# Fitting a minibinder to a NUDIX domain

How does a small helical protein grip a surface that mixes aromatic rings, charged side chains and exposed backbone? Nonpolar groups favor burial, while polar groups need new partners when they give up water. This site, on a NUDIX domain-containing protein from Streptosporangiales, posed both problems to a 71-residue minibinder.

The target sequence: MLDGRHSVSVAGVVVDERGRALLMQRRDNGHWEAPGGILEQGESIVAGVQREVLEETGLLVTPVGLTGVYKNIVRSIVALVFRCTVDGGVLTPSEESKAFYWATVEEVRTLANEAFAVRVVDAMAHHATVPIRHHDGVRIIG

The starting binder: NSKLDKLLAGEFGQPIKDRIEVLKQVRQKYIDAAESGDVSPANREKNLEYARVIAAEIARIKERAKKLAAQ

The two are predicted to dock like this:
Amino acid sequence: MLDGRHSVSVAGVVVDERGRALLMQRRDNGHWEAPGGILEQGESIVAGVQREVLEETGLLVTPVGLTGVYKNIVRSIVALVFRCTVDGGVLTPSEESKAFYWATVEEVRTLANEAFAVRVVDAMAHHATVPIRHHDGVRIIG
Amino acid sequence: NSKLDKLLAGEFGQPIKDRIEVLKQVRQKYIDAAESGDVSPANREKNLEYARVIAAEIARIKERAKKLAAQ
């Protein structure tokens, strides 16, 4: 039964001094994605970004700005994506992450499908306004 | 393609190979499910459709890697 509720997720696109974005390979499906996950009740959005990045990568980060909002219209998930800079920590695989790669824009577009690549590329660029996009888990719809 | 060979030999090669290997394994699971003796015609076609979608993603990755290597 559909109850009209949406899940909220957060992601932190960590960008290094060379302008490369951190991708992590998920253990469960082998997908390359920015770190992120479901926002927990009782935590602020920024704290959720910091927690997910730390848990999945070992990095301590500062989210420096919201860079896009992405709704999966099939799964009813609204993702809030932030650009982040590294404050500390050491890249460490977790129960959720198998491997890491610092990717250029074109490497992101190669490794990730359109729906997940666009949010990373959006965060790597400078936009006058924050994009709002819709997708089906694979492709951008609008 | 010597340009693609160079790209695959570099640091970016392993992420591509790892991704494609997982996709091939998942695709084969759908093909095996479609070929099982107890699968309905509808479920057989559903599994084959998933296998085709995965094959298209593998092809997309390979094609984009070729374009990147050519730059």
């Amino acid at each position: 039964m559909l109850d009209g509720r949406h899940s909220v997720s957060v992601a932190g696109v960590v960008v290094d001094e060379r302008g490369r974005a951190l991708l992590m390979q998920r253990r469960d499906n082998g997908h390359w994605e920015a770190p992120g996950g479901i926002l927990e009740q009782g935590e602020s959005i920024v704290a959720g970004v910091q927690r997910e990045v730390l848990e999945e990568t070992g990095l301590l980060v500062t989210p420096v700005g919201l860079t896009g909002v992405y709704k999966n219209i099939v799964r009813s998930i609204v993702a809030l994506v932030f650009r982040c800079t590294v404050d500390g920590g050491v890249l460490t695989p977790s129960e959720e992450s198998k491997a890491f790669y610092w990717a250029t824009v074109e490497e992101v577009r190669t490794l990730a499908n359109e729906a997940f690549a666009v949010r990373v590329v959006d965060a790597m660029a400078h936009h006058a306004t924050v994009p709002i996009r819709h997708h089906d888990g694979v492709r951008i719809i609008g | 393609n010597s340009k693609l060979d160079k790209l695959l030999a570099g640091e970016f090669g392993q992420p591509i190979k790892d991704r494609i290997e997982v996709l091939k394994q998942v695709r084969q699971k759908y093909i095996d499910a479609a070929e099982s003796g107890d699968v309905s015609p509808a479920n057989r076609e559903k599994n084959l459709e998933y296998a085709r979608v995965i094959a298209a993603e593998i092809a997309r990755i390979k094609e984009r890697a070729k374009k990147l290597a050519a730059q």

No binding measurements inform this account; every structure and outcome is a prediction.

The binder began with its second helix against the target's Trp32, Tyr101 and Leu111, and its third beside the target stretch from Glu106 to Asn113. Each candidate added mutations to the baseline, the best design so far, and was compared with it.

## Pro15Asp + Arg19Ser

In our computational screen, Pro15Asp + Arg19Ser was predicted to weaken binding sharply, and no reliable complex emerged. Pro15 had rested against the target's Trp32, Tyr101 and Leu111, while Arg19 hydrogen-bonded to the backbone of target Asn29. A charge on that nonpolar patch and serine's short reach could both have contributed.

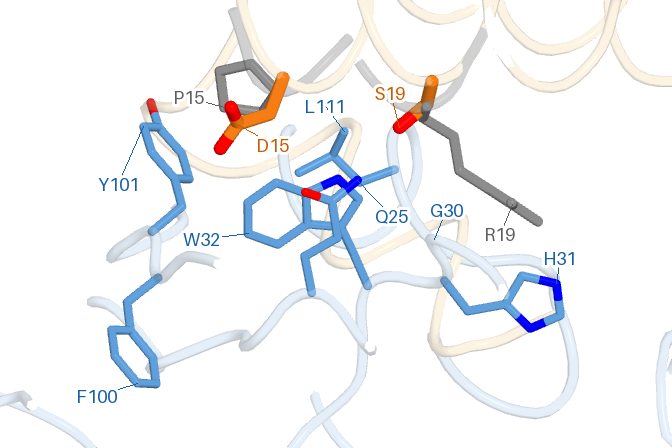
Pro15Asp + Arg19Ser laid onto the baseline pose near target Trp32, Tyr101 and Leu111, with old side chains gray, new ones orange and target residues blue. These views use one predicted model apiece and draw its polar contacts as dashes; a bond that most other predictions lack is treated as absent in the text.

## Phe12Ser + Glu57Ala

The predicted interaction with the Phe12Ser + Glu57Ala variant suffered badly, leaving its placement uncertain. Phe12 had nestled among the target's Tyr101, Glu107, Thr110 and Leu111, whereas Glu57 only grazed target Asn113. Losing the ring seemed the likelier cause, though it was not tested alone.

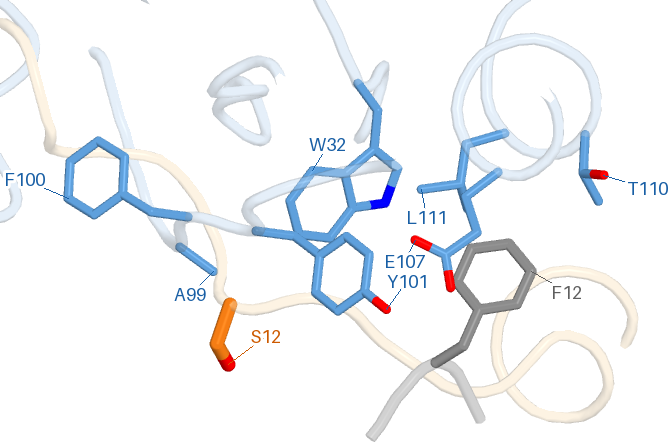
Phe12Ser laid onto the baseline pose near target Tyr101, Glu107, Thr110 and Leu111.

## Pro15Leu

With Pro15Leu introduced, predicted affinity rose, and this candidate became the baseline. Leucine met the same target residues, Trp32, Tyr101 and Leu111, but without the backbone hydrogen bond to Trp32. Its larger nonpolar side chain probably covered the patch better. Elsewhere, the binder's Glu57 settled against target Asn113, while Val22 and Leu68 loosened their contacts.

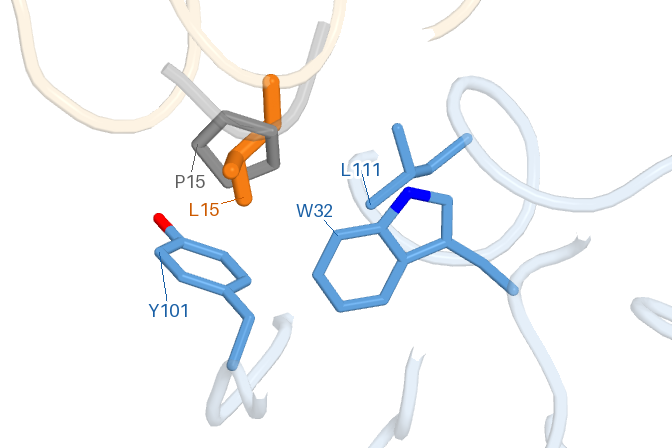
Pro15Leu beside target Trp32, Tyr101 and Leu111.

## Glu57Tyr + Arg60Trp

Glu57Tyr + Arg60Trp was predicted to weaken binding greatly and yielded no dependable pose. Arg60 had hydrogen-bonded to the target backbone at Arg109, Thr110 and Ala112. Arginine can donate to several carbonyls at once, which tryptophan cannot, although a bulky tyrosine near target Asn113 may also have hurt.

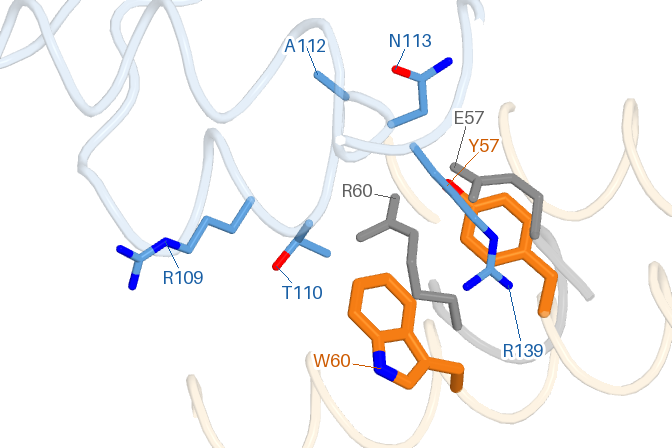
Glu57Tyr + Arg60Trp near target Arg109, Thr110, Ala112 and Asn113.

## Phe12Tyr + Glu57Met

The modelled interaction with the Phe12Tyr + Glu57Met variant suffered severely, and the binder could not be placed with confidence. Tyrosine adds just a hydroxyl, which may have lacked room or a partner between the target's Tyr101 and Leu111. Methionine replaced the glutamate against target Asn113, so the cause remained ambiguous.

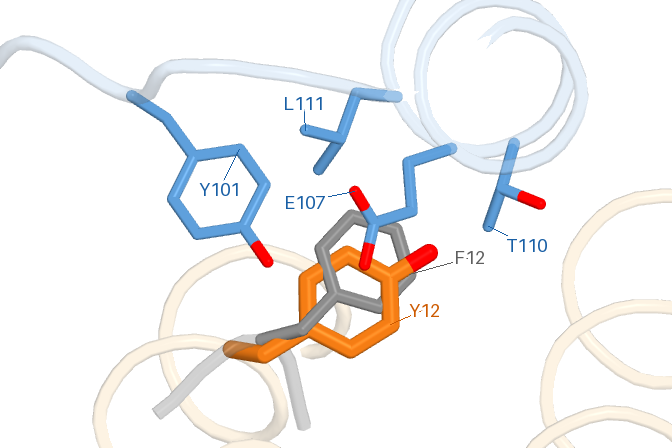
Phe12Tyr among target Tyr101, Glu107, Thr110 and Leu111.

## Arg60His + Leu68Tyr

With Arg60His + Leu68Tyr introduced, computed affinity fell steeply and no convincing complex formed. Histidine was probably too short to inherit arginine's bonds to the target backbone. Leu68 had only skimmed the target's Glu106, Glu107 and Thr110, but tyrosine there could have added crowding.

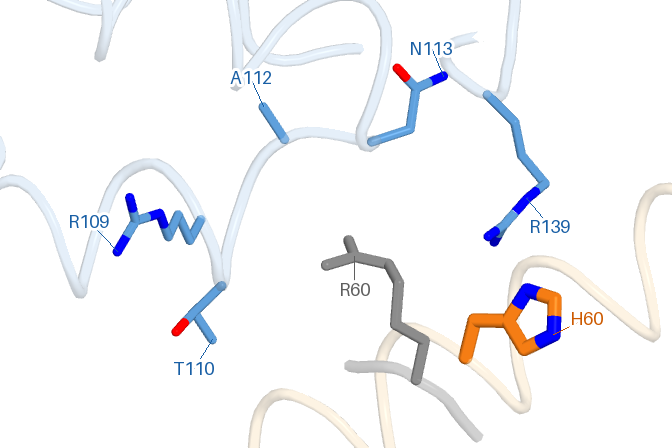
Arg60His near target Arg109, Thr110 and Ala112.

## Val22Ile + Ala42Glu

Val22Ile + Ala42Glu was predicted to strengthen binding, and both mutations entered the baseline. Valine had only brushed target Asn29; isoleucine, a carbon larger, lay against target Gly30, where the absence of a side chain allows close approach. Position 42 made no lasting target contact before or after, which pointed to isoleucine without proving its role.

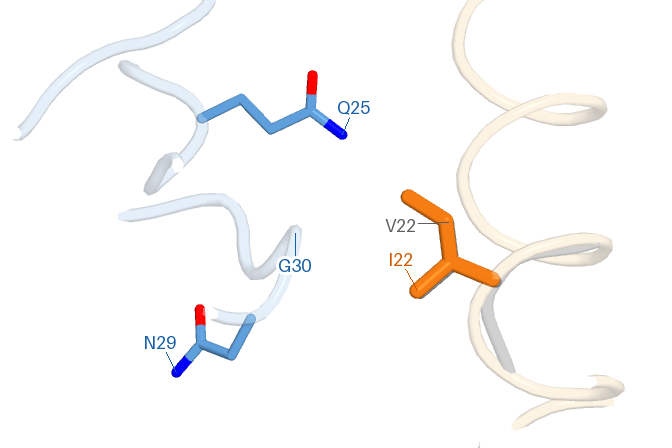
Val22Ile beside target Asn29 and Gly30.

## Arg19Gln

The predicted interaction with the Arg19Gln variant suffered. In this baseline, arginine lay along the target's His31 and Trp32. Glutamine kept Trp32 and hydrogen-bonded to the backbone of target Leu111, but left His31. Although the binder's Ile22 reached target Lys98, its Leu15, Ile16 and Asp18 lost contacts with target Leu111, Thr110 and Gln25, respectively. Those losses may have outweighed the new bond.

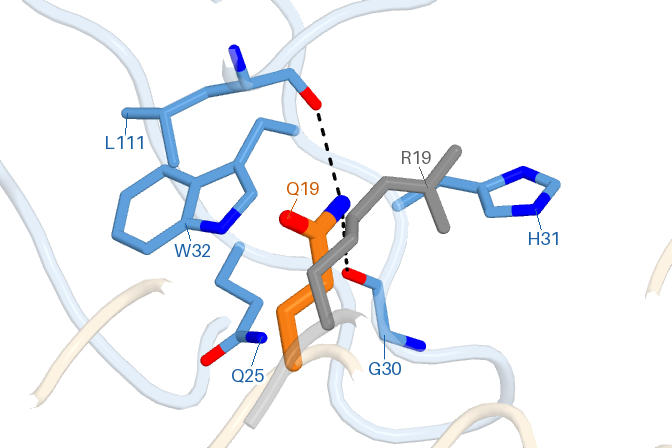
Arg19Gln near target His31, Trp32 and Leu111.

## Leu7Phe + Ile16Val + Arg19Gln + Val26Glu

With Leu7Phe + Ile16Val + Arg19Gln + Val26Glu introduced, predicted affinity rose, and all four were carried forward. This time Gln19 hydrogen-bonded to the target's Trp32 and Gly30 backbone while resting against Trp32 and Leu111. Glu26 gained a hydrogen bond to target His31, Val16 eased away from target Thr110, and Phe7 stayed off the interface. Glutamine's value apparently depended on its surroundings, but no single mutation could be credited.

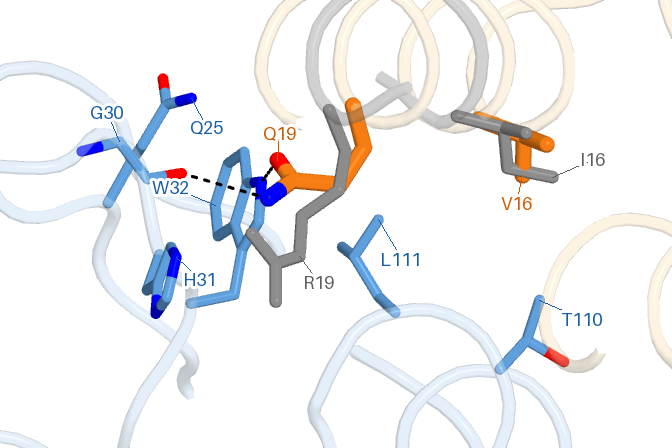
Ile16Val and Arg19Gln near target Gly30, Trp32, Thr110 and Leu111.

## Glu26Ser

Glu26Ser was predicted to leave binding essentially unchanged, so the baseline kept glutamate. Serine lost the hydrogen bond to target His31 and found no replacement. That bond evidently mattered little, perhaps because water serves both partners about as well.

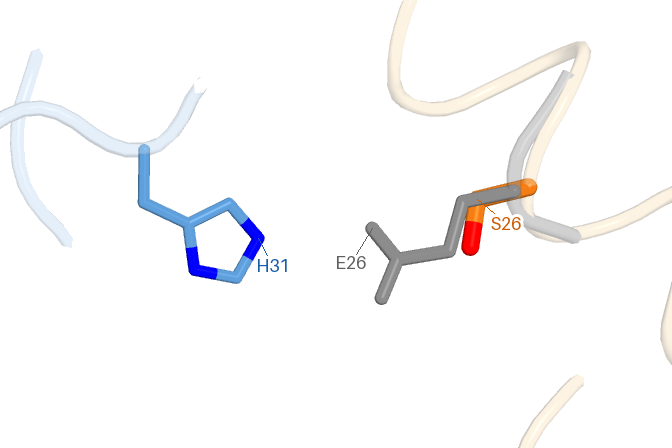
Glu26Ser near target His31.

## Leu15Pro + Asp18Ser + Ile22Val + Asn47Tyr

The computed interaction with the Leu15Pro + Asp18Ser + Ile22Val + Asn47Tyr variant suffered heavily, with no trustworthy pose. The reversions at 15 and 22 shrank the side chains facing the target's Trp32 patch and Gly30, while Asp18 and Asn47 had no persistent target contacts to lose. The starting binder had docked with Pro15 and Val22, so the contacts did not fully explain the collapse.

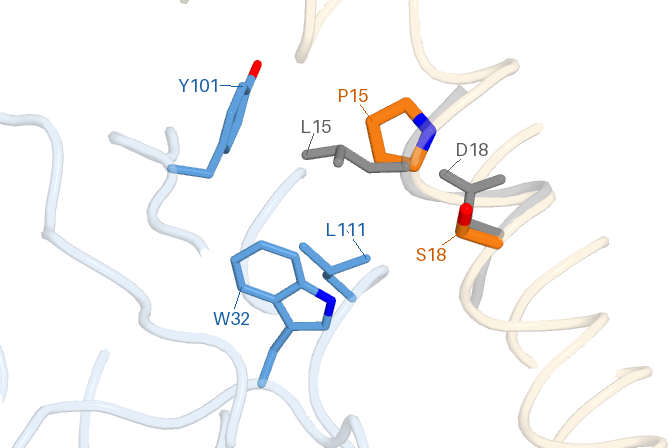
Leu15Pro and Asp18Ser laid onto the baseline pose near target Trp32, Tyr101 and Leu111.

## Phe12Leu

With Phe12Leu introduced, modelled affinity fell. Leucine retained the target's Tyr101, Glu107 and Leu111 but no longer reached Thr110, and the binder's Gln19 lost its hold on target Gly30 and Leu111. This lone mutation suggested that a nonpolar side chain could preserve the pose, but that the broad ring fitted better.

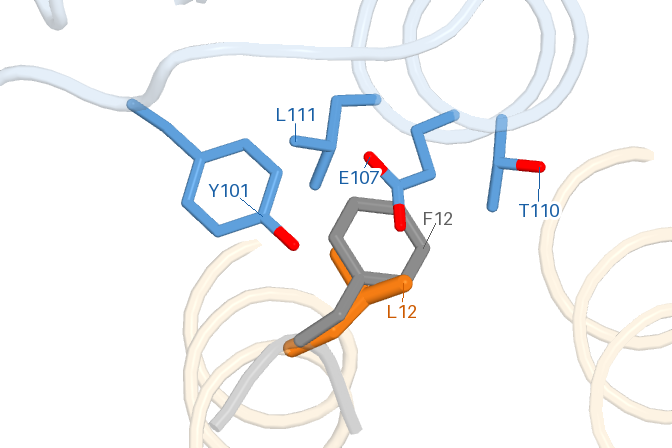
Phe12Leu among target Tyr101, Glu107, Thr110 and Leu111.

## Phe12Asn + Glu26Lys

Phe12Asn + Glu26Lys was predicted to weaken binding drastically, leaving the complex unresolved. Asparagine put a small polar amide where the ring had met target Tyr101 and Leu111. Since the bond from Glu26 to target His31 had appeared dispensable, suspicion fell on position 12, though lysine's opposite charge could have played a part.

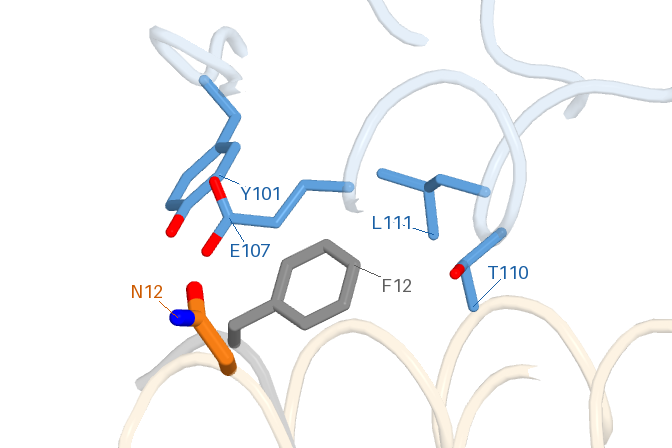
Phe12Asn laid onto the baseline pose near target Tyr101, Glu107, Thr110 and Leu111.

## Phe12His + Val16Leu + Ile22Arg + Leu68Phe

The predicted interaction with the Phe12His + Val16Leu + Ile22Arg + Leu68Phe variant suffered greatly, and no credible pose remained. Histidine made the ring at 12 polar, and arginine brought length and charge to the contact with target Gly30. Positions 16 and 68 also grew, beside target Thr110 and Glu106. Any of these might have disturbed the fit.

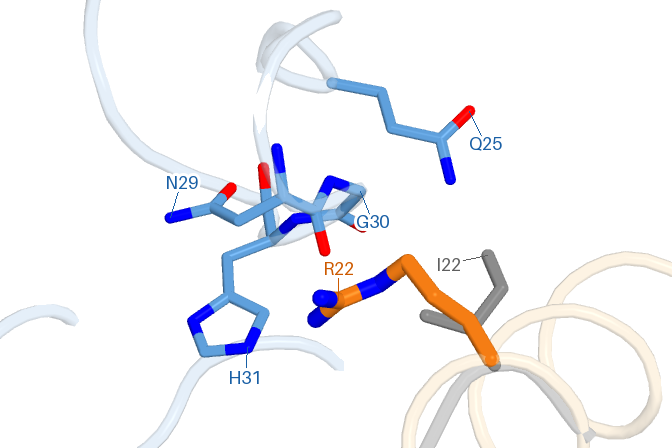
Ile22Arg laid onto the baseline pose near target Asn29, Gly30 and His31.

## Phe12His + Ile22Gln

With Phe12His + Ile22Gln introduced, expected affinity plunged and the binder's position was again uncertain. Both mutations made nonpolar contacts polar, one by target Tyr101 and Leu111, the other by target Gly30. Aromatic character at 12 may not be enough, although histidine was never tested with Ile22 intact.

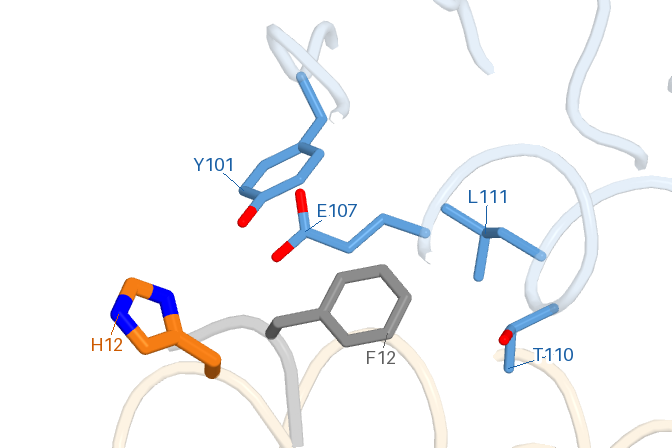
Phe12His laid onto the baseline pose near target Tyr101, Glu107, Thr110 and Leu111.

## Glu57Ala + Arg60Tyr

Glu57Ala + Arg60Tyr was predicted to weaken binding substantially, though a pose survived. Tyr60 merely grazed the target's Arg109 and Arg139, with none of arginine's backbone bonds. Ala57 no longer reached target Asn113, and the binder's Glu11 left target Tyr101. The lost hydrogen bonds seemed the likeliest cost, but the mutations were not separated.

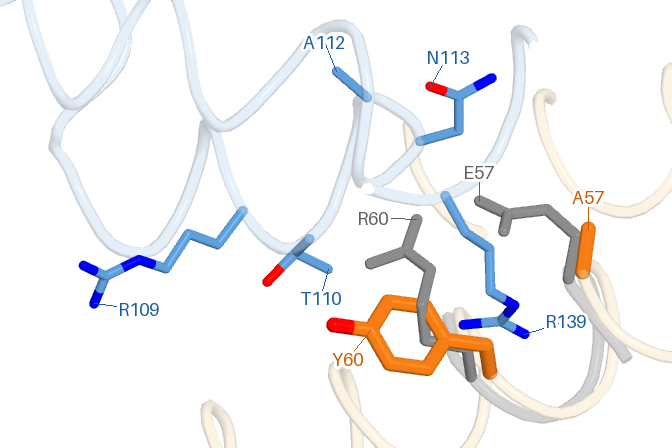
Glu57Ala + Arg60Tyr near target Arg109, Thr110, Ala112, Asn113 and Arg139.

## Phe12Met + Ala56Trp

The modelled interaction with the Phe12Met + Ala56Trp variant suffered, and the baseline stood. Methionine reached the same target residues as phenylalanine, though the binder's Gln19 slipped off target Leu111. Trp56, like alanine, made only glancing contact with target Arg139. A flexible chain may have filled the site less well than a rigid ring, but tryptophan could share the responsibility.

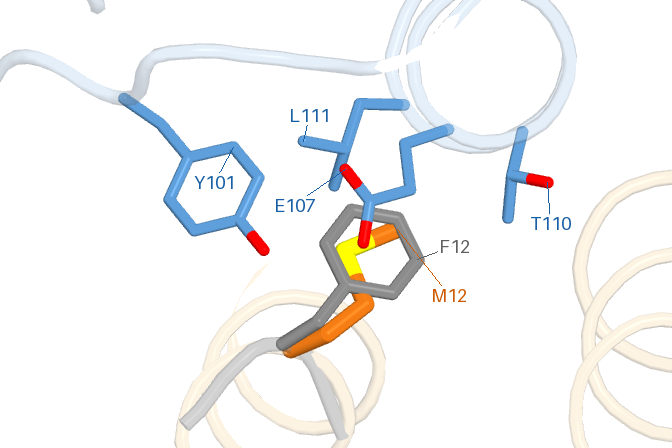
Phe12Met among target Tyr101, Glu107, Thr110 and Leu111.

## What this target wants

The best design carried Leu7Phe + Pro15Leu + Ile16Val + Arg19Gln + Val22Ile + Val26Glu + Ala42Glu. It had a confidently modelled interface and was predicted to bind far better than the starting binder.

The final sequence: NSKLDKFLAGEFGQLVKDQIEILKQERQKYIDAAESGDVSPENREKNLEYARVIAAEIARIKERAKKLAAQ

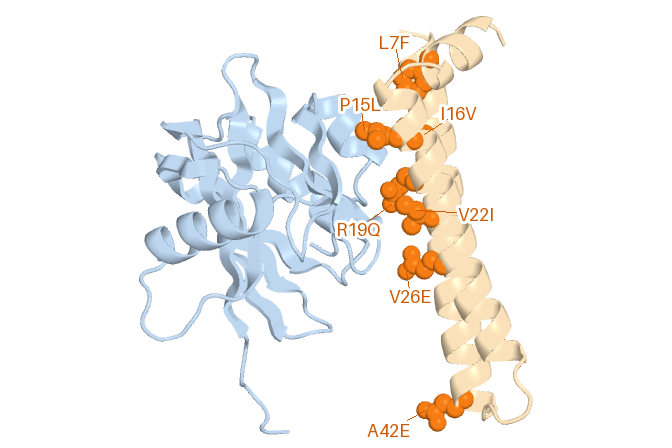
The final complex, with the target pale blue, the binder pale orange and side chains that differ from the start as orange spheres.

On the binder's second helix, the predictions favored nonpolar side chains: phenylalanine at 12 and leucine at 15 over the target's Trp32, Tyr101 and Leu111, and probably isoleucine at 22 against target Gly30. Gln19 offered hydrogen bonds to target Gly30 and Trp32, but was favored only alongside other mutations. Position 26 tolerated serine as well as glutamate.

On the third helix, they favored keeping Arg60 to hydrogen-bond with the target backbone, although it was only ever changed in combination. Arg64 formed a salt bridge with target Glu106 but was never varied, so its importance remained untested.

The predictions argued against smaller or more polar residues at 12, a charge at 15, polar residues at 22 and aromatic replacements at 60, with the caution that most of those changes were tried together with others.